# Side-chain changes in a minibinder against PTS sugar transporter subunit IIB

The target was PTS sugar transporter subunit IIB from Bacillota.

Target sequence: MKILLVCAGGMSTSILMNKMKKYWASIEVPLDVEAVGLAEYNEHYQDFDVILIGPQVSYRQSMIEKETGKPCAAINSTDYALGNCDRIYEQVKTLYEEMENA

Starting binder sequence: SMEETFKEKLLKQVGASEEDAIFYLDGMRILAEVVLRENPSLGKKKIKEKIFKMLDEAGKKANPKILKLFKEVVEQVVEEQ

Co-folded model of the target and the binder:
């Protein structure tokens, strides 16, 4: 899975990505995840399949979808806060299913 | 500080790392910010109640001591907004 995480930045994003890497490894699914800010995603999205959007910047989802043409989902704010990577994984699966149906 | 108290309680009560404590504190701030933004007409009391319900639903498998600490942080974070 190739995921671009668009976020506001900070240590919590790096910590979440590490939790995601541990979870994907535990279910034996390959993961390539990188985080960028609102100023950078336009330069990086082409190498990724889907975009996750941090809950702090979820209001930018429609603009990011329009600019990138990629499947996007805002991470549920409680799943982000609690680090519920199993639920985040289900969101990513839904995005991949949307790609298949497009 | 309350940040250091929260980190200390997490370490002692559940064995959480300092990194996890930073993550959860920032996560509670983000959660409060999002709920306040999505519900601009709700007073802070209703905002807290909504967040507590969300935490109870999403954290059903979590340690009850951790959920109590999260709710304590949410109370402070919502008042800061």
């Amino acid at each position: 899975m190739k995921i671009l995480l668009v976020c506001a930045g900070g240590m919590s994003t790096s910590i979440l990505m590490n939790k995601m890497k541990k979870y994907w490894a535990s279910i034996e699914v390959p993961l390539d995840v990188e985080a960028v800010g609102l100023a950078e995603y336009n330069e990086h999205y082409q190498d990724f399949d889907v975009i996750l959007i941090g809950p702090q910047v979820s209001y930018r989802q429609s603009m990011i979808e329009k600019e990138t043409g990629k499947p996007c989902a805002a991470i549920n704010s409680t799943d982000y806060a609690l680090g519920n990577c199993d639920r985040i994984y289900e969101q990513v699966k839904t995005l991949y299913e949307e790609m298949e149906n497009a | 500080s309350m940040e250091e108290t929260f980190k200390e309680k997490l370490l002692k009560q559940v064995g959480a790392s300092e990194e996890d404590a930073i993550f959860y504190l920032d996560g509670m701030r983000i959660l409060a910010e999002v709920v306040l933004r999505e519900n601009p007409s709700l007073g802070k009391k209703k905002i807290k109640e909504k967040i507590f319900k969300m935490l109870d639903e999403a954290g059903k498998k979590a340690n009850p001591k951790i959920l109590k600490l999260f709710k304590e942080v949410v109370e402070q974070v919502v008042e800061e907004q």

All structures and binding effects described here were predicted by computation, and none was measured.

## p.Asp20Tyr + p.Phe23Trp

The first variant altered two residues in the binder's second helix. Asp20 had formed a salt bridge with target Lys19, and Phe23 had rested against target Ser12, Ile15, Leu16, Lys19 and Gly83. Carrying both changes, the binder was predicted to bind far worse than the parent sequence, here the starting design.

Tyr20 only grazed target Lys19. Trp23 exchanged target Leu16 for Leu82, and binder Asp26 lost its packing against target Ser12. Either the missing charge pair or the bulkier ring could have been responsible, and neither change was kept.

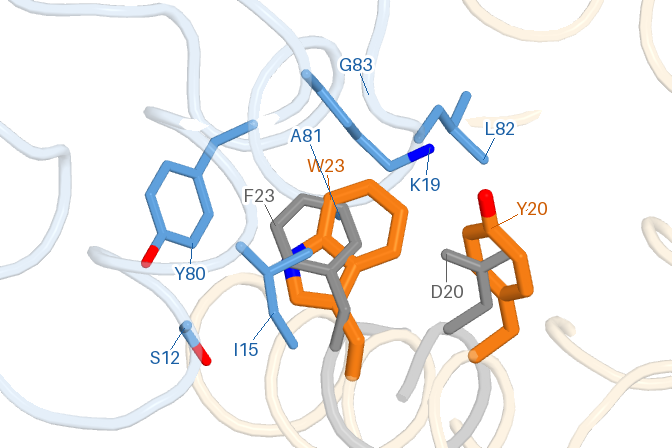
The p.Asp20Tyr + p.Phe23Trp changes, with old side chains in gray, new ones in orange and target residues, including Ser12, Ile15, Lys19 and Leu82, in blue. In every panel, a dashed line is a polar contact in that particular model; the text goes by what most predictions agree on, which may be fewer bonds.

## p.Gly59Gln

Gly59, in a binder loop, had made only glancing contact with target Leu82. Were the binder to take on glutamine here, the predicted result would be essentially no change in binding.

Gln59 did settle against target Leu82, but a contact made by a flexible polar side chain may have been worth little. Glycine was retained.

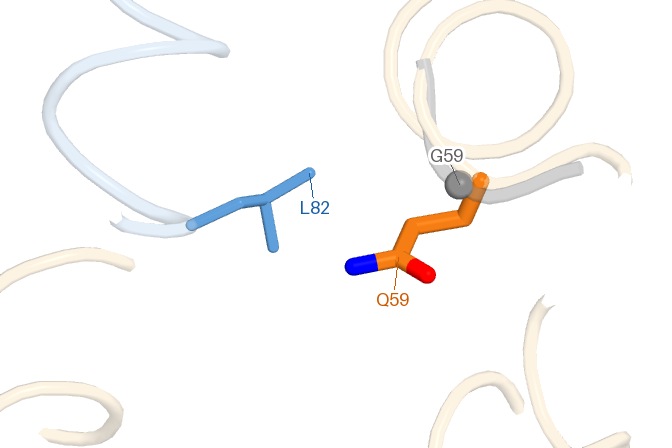
The p.Gly59Gln change beside target Leu82.

## p.Val34Leu

Val34, in the binder's second helix, had touched target Pro55 and Ser77. The change was to leucine, and the modelled hold on the target was neither appreciably tighter nor looser.

Leu34 kept the contact with target Pro55 but not Ser77, and binder Arg37 lost its hydrogen bonds to the backbone of target Pro55 and Gln56. The contacts did not explain why these losses cost so little. Valine stayed.

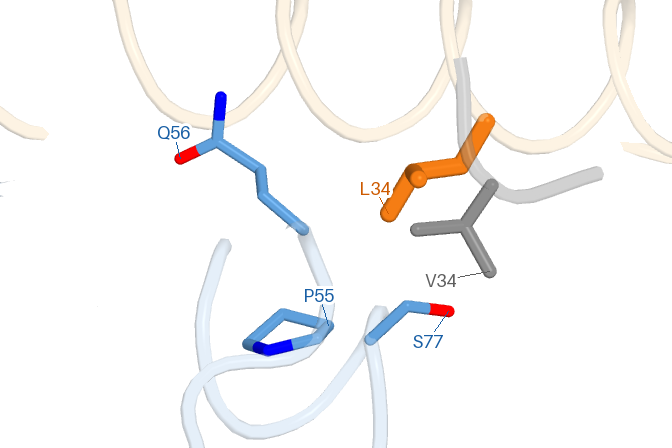
The p.Val34Leu change with target Pro55, Gln56 and Ser77.

## p.Gly27Glu + p.Leu31Val

Midway along the binder's second helix, Gly27 had lain just within reach of target Ala81, while Leu31 had leaned on target Ser77 and Thr78. Following their replacement by glutamate and valine, the binder was predicted to bind much more weakly.

No reliable bound arrangement emerged, so the new contacts could not be assigned. Glycine may have allowed a close approach that a long, charged side chain obstructed, or valine may have been too short to stand in for leucine. Both changes were discarded.

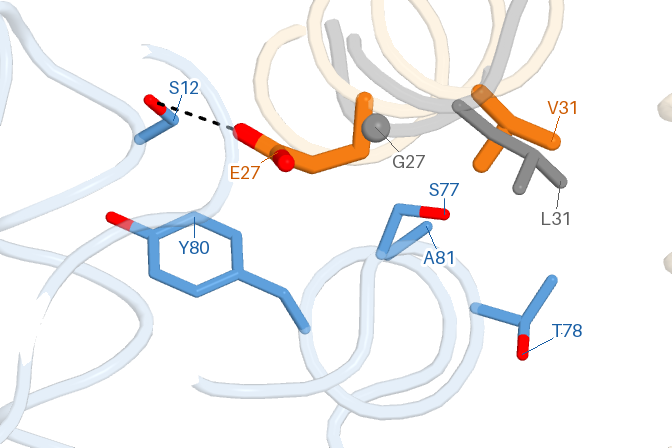
The p.Gly27Glu + p.Leu31Val changes with target Ser12, Ser77, Thr78, Tyr80 and Ala81.

## p.Ala58Arg

Ala58, in the binder's third helix, had made a backbone hydrogen bond to target Asn84. For arginine at this position, the model expected binding to rise.

Arg58 preserved that bond, lay against target Asn76, Thr78, Asp79 and Arg87, and formed a salt bridge with Asp79. Binder Leu31 also gained contact with target Ala81. The added reach and charge pairing plausibly gave arginine its advantage over alanine, despite the nearby positive charge of target Arg87. This variant became the parent sequence.

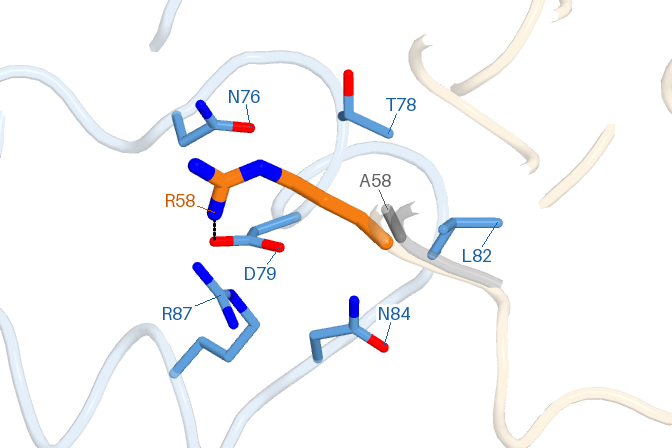
The p.Ala58Arg change among target Asn76, Thr78, Asp79, Asn84 and Arg87.

## p.Leu10Met + p.Gln76His

Neither Leu10, in the binder's first helix, nor Gln76, in its fourth, had been in steady contact with the target. Carrying methionine and histidine at these sites, the design was, by prediction, probably a stronger binder than the parent sequence.

Met10 and His76 made no lasting contact either, so the interface offered no explanation. An indirect effect on the binder's own fold was possible. The two changes were carried forward together.

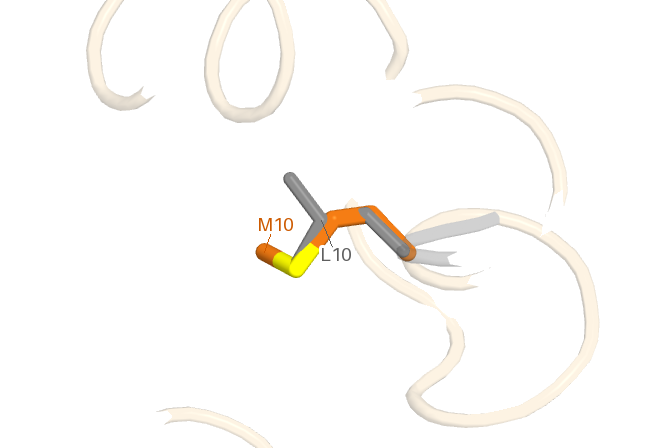
The p.Leu10Met change, with no target residue near enough to be drawn.

## p.Val14Phe + p.Asp26Glu

Val14, in the binder's first helix, had no persistent contact with the target, whereas Asp26, in the second, had touched target Ser12 and hydrogen-bonded to it. Carrying phenylalanine and glutamate in their places, the binder was computed to bind better than the parent sequence.

Phe14 likewise found no steady partner on the target. Glu26 stayed against target Ser12 and now bonded to its backbone, while binder Leu31 regained a contact with target Thr78 seen in the starting design. Glutamate's extra methylene may have brought the carboxylate within reach of the backbone, although a contribution from Phe14 could not be excluded. Both changes entered the parent sequence.

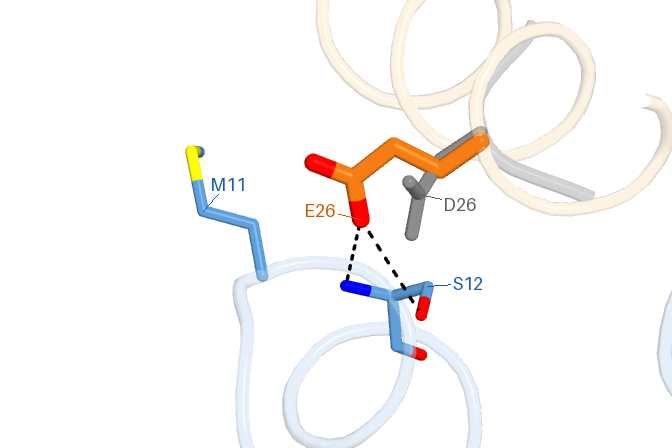
The p.Asp26Glu change with target Met11 and Ser12.

## p.Arg58Ala

This variant restored alanine at binder position 58, where arginine had contacted target Asn76, Thr78 and Asp79 and paired with the charge of Asp79. Were the binder to take on this reversion, the expected result would be a loss of binding.

Ala58 kept the backbone hydrogen bond to target Asn84 and touched Thr78, but the salt bridge and wider packing were gone. The result agreed with the earlier comparison of these two residues, and arginine stayed.

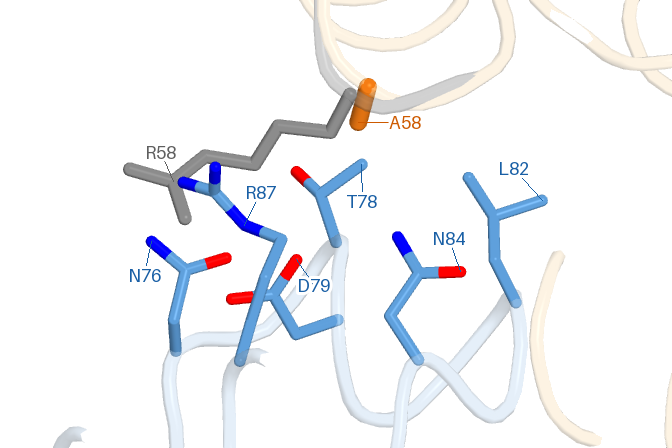
The p.Arg58Ala change facing target Asn76, Thr78, Asp79, Asn84 and Arg87.

## p.Phe23Trp + p.Tyr24Phe

In the binder's second helix, Phe23 had occupied the patch formed by target Ser12, Ile15, Leu16, Lys19 and Gly83, and Tyr24 had covered target Leu82. The changes enlarged the first ring and removed the hydroxyl from the second. The predicted effect was a much looser hold.

Trp23 left target Gly83 for Tyr80, hydrogen-bonding to its backbone, and Phe24 still met Leu82. Binder Ile30 also reached target Tyr80, but binder Glu26 lost its bond to the backbone of target Ser12. Both variants containing Trp23 thus disturbed binder position 26, suggesting that the indole fitted poorly, though it was never tested alone. The pair was not adopted.

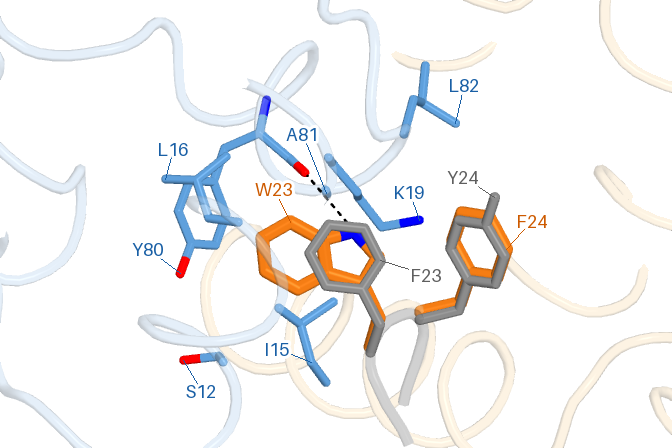
The p.Phe23Trp + p.Tyr24Phe changes with target Ser12, Ile15, Leu16, Lys19, Tyr80 and Leu82.

## p.Tyr24Val + p.Glu38Thr

Both changes lay in the binder's second helix, where Tyr24 had rested on target Leu82 and Glu38 had brushed target Ser58. Following the substitutions, the binder was expected to bind much more weakly.

Neither Val24 nor Thr38 held a steady contact. Binder Arg37 lost a hydrogen bond to target Ser58, although binder Ile30 gained contact with target Tyr80. Loss of the ring over Leu82 was a plausible cause, as was the placement of two β-branched residues in a helix. The parent sequence was retained.

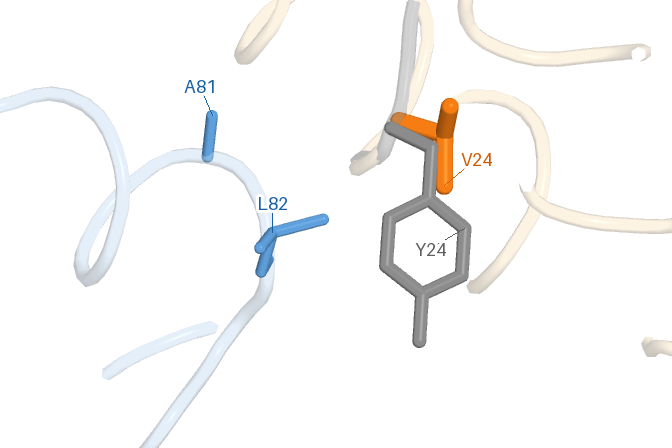
The p.Tyr24Val change beside target Ala81 and Leu82.

## p.Leu11Glu + p.Tyr24Phe

Leu11, in the binder's first helix, had no stable contact with the target, while binder Tyr24 had lain against target Leu82. For glutamate and phenylalanine at these positions, the model expected binding to fall sharply.

The complex could not be modelled with confidence. A charge at position 11 may have disrupted the binder's internal packing, or the tyrosine hydroxyl may have mattered, since both variants with Phe24 fared badly. Neither change was kept.

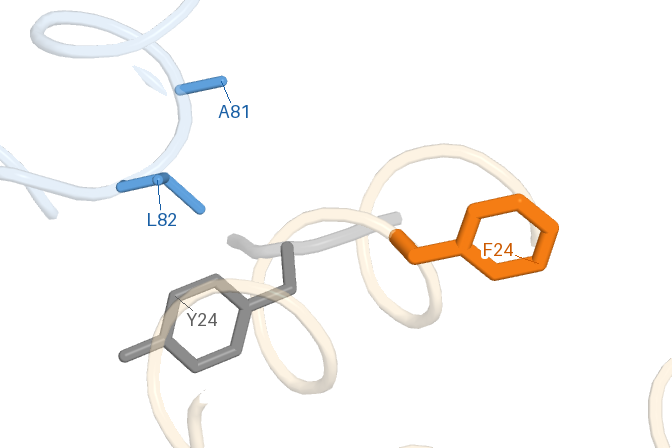
The p.Tyr24Phe change beside target Ala81 and Leu82.

## p.Arg58Gly

This change removed the side chain of binder Arg58, which had spanned target Asn76, Thr78 and Asp79 and approached target Arg87. Carrying glycine, the design was predicted to be about as good a binder as the parent sequence.

Gly58 kept only the backbone hydrogen bond to target Asn84, and binder Leu31 lost contact with target Thr78. The salt bridge therefore appeared dispensable, and the contacts did not explain why glycine was tolerated when alanine was not. Arginine remained in place.

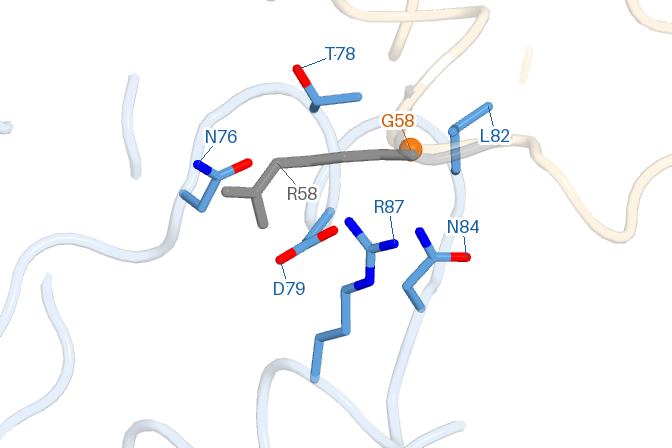
The p.Arg58Gly change with target Asn76, Thr78, Asp79, Asn84 and Arg87.

## p.Tyr24Arg + p.Leu55Val

Tyr24 and Leu55, from the binder's second and third helices, had converged on target Leu82. Carrying arginine and valine instead, the binder was predicted to bind far worse than the parent sequence.

Arg24 merely skimmed target Ala81 and Leu82, and Val55 scarcely reached target Thr78 and Leu82. Binder Phe23, Met28 and Arg37 lost interactions with target Gly83, Ala81 and Ser58, respectively, while new packing appeared at target Tyr80 and Pro55. Together the changes probably stripped the nonpolar cover from Leu82, and they were discarded.

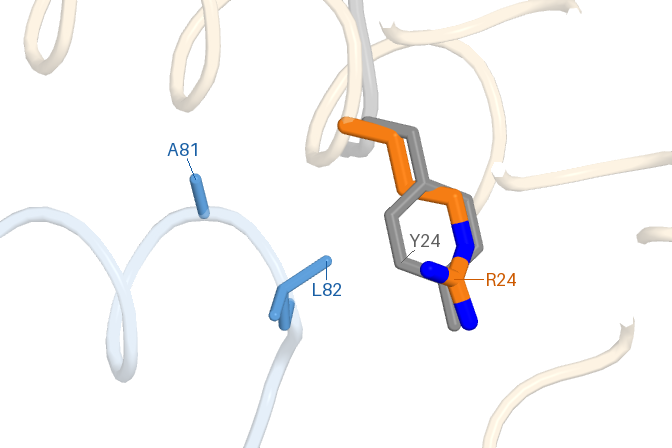
The p.Tyr24Arg change beside target Ala81 and Leu82.

## p.Asp20Arg

This change reversed the charge of Asp20, in the binder's second helix, which had formed a salt bridge with target Lys19. Were the binder to take it on, the computed result would be a loss of binding.

Arg20 placed a positive charge close to that lysine. As the change came alone, the switch from attraction to repulsion was the likely cause. Aspartate was kept.

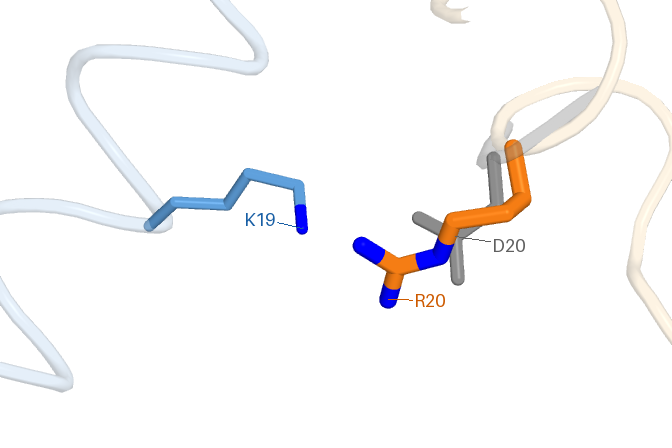
The p.Asp20Arg change opposite target Lys19.

## p.Leu55Arg

Leu55, in the binder's third helix, had pressed against target Leu82. The change was to arginine, and the modelled hold on the target became far looser.

Arg55 left target Leu82 and only grazed Thr78, and binder Met28 parted from target Ala81. Binder Ile22 and Ile30 gained contacts with target Ile15 and Tyr80, respectively, which apparently did not compensate. A charged group was probably ill suited to this hydrophobic site, and leucine stayed.

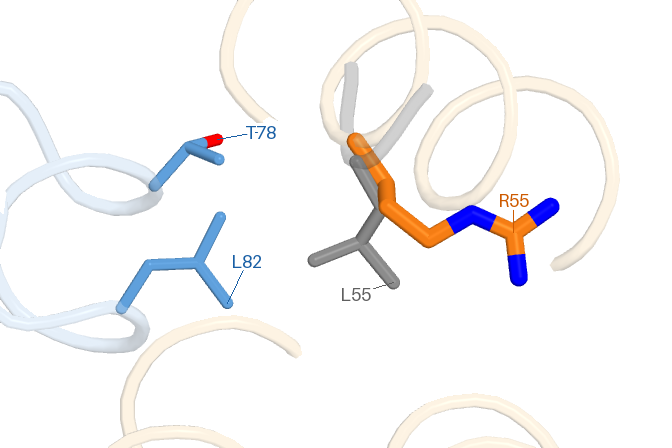
The p.Leu55Arg change with target Thr78 and Leu82.

## p.Glu38Arg + p.Arg58Gln

Glu38, in the binder's second helix, had made marginal contact with target Ser58. Binder Arg58, in the third, had engaged target Asn76, Thr78 and Asp79 and made a backbone hydrogen bond to target Asn84. Following both changes, the binder was predicted to bind much more weakly.

Arg38 hydrogen-bonded to target Ser58. Gln58 touched target Thr78 and bonded to Arg87, but lacked the salt bridge and the bond to Asn84. Binder Ile22 lost contact with target Met11, and binder Leu31 with target Thr78 and Ala81. Since glycine had done without the salt bridge, the other losses or Arg38 itself seemed likelier causes. Neither change was adopted.

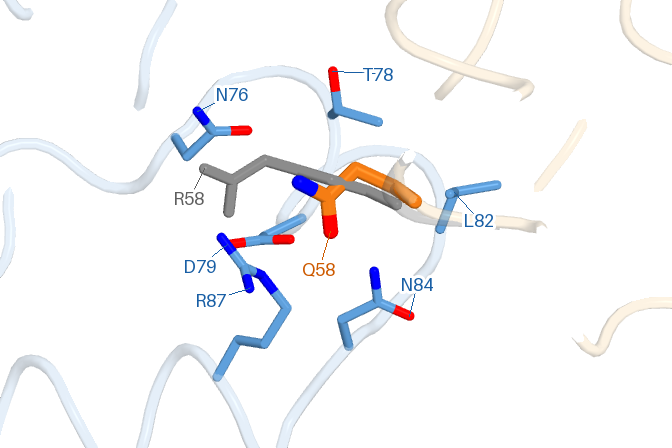
The p.Arg58Gln change among target Asn76, Thr78, Asp79, Asn84 and Arg87.

## The final design and what the target asked of it

The best design carried p.Leu10Met + p.Val14Phe + p.Asp26Glu + p.Ala58Arg + p.Gln76His. It was predicted to bind far better than the starting design, and its interface was modelled with confidence.

Final binder sequence: SMEETFKEKMLKQFGASEEDAIFYLEGMRILAEVVLRENPSLGKKKIKEKIFKMLDERGKKANPKILKLFKEVVEHVVEEQ

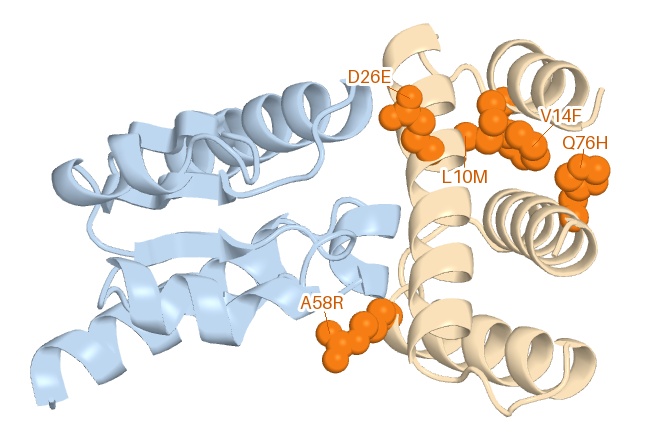
The whole final complex, with the target in pale blue, the binder in pale orange and side chains that differ from the start as orange spheres.

The predictions favored a largely nonpolar interface carried by the binder's second helix and supported by its third. Binder Phe23 lay against target Ile15 and Leu16, binder Met28 and Leu31 met target Ala81, and binder Tyr24, Leu55 and Phe70 surrounded target Leu82. Binder position 34 accepted either valine or leucine.

Around this center, they favored an acidic residue at binder position 20, opposite target Lys19. Glutamate at 26, bonded to the backbone of target Ser12, was favored together with binder Phe14, and binder Met10 and His76 helped as a pair without steady target contact. At 58, arginine facing target Asp79 was preferred to alanine, although glycine did about as well.

The clearest features to avoid were a positive charge at binder position 20 or 55. The predictions also disfavored variants with tryptophan at 23, any tested replacement of Tyr24, Glu27 with Val31, or Arg38 with Gln58, although all of that evidence came from paired changes. New contacts did not rescue predicted binding when the packing around target Leu82 was lost.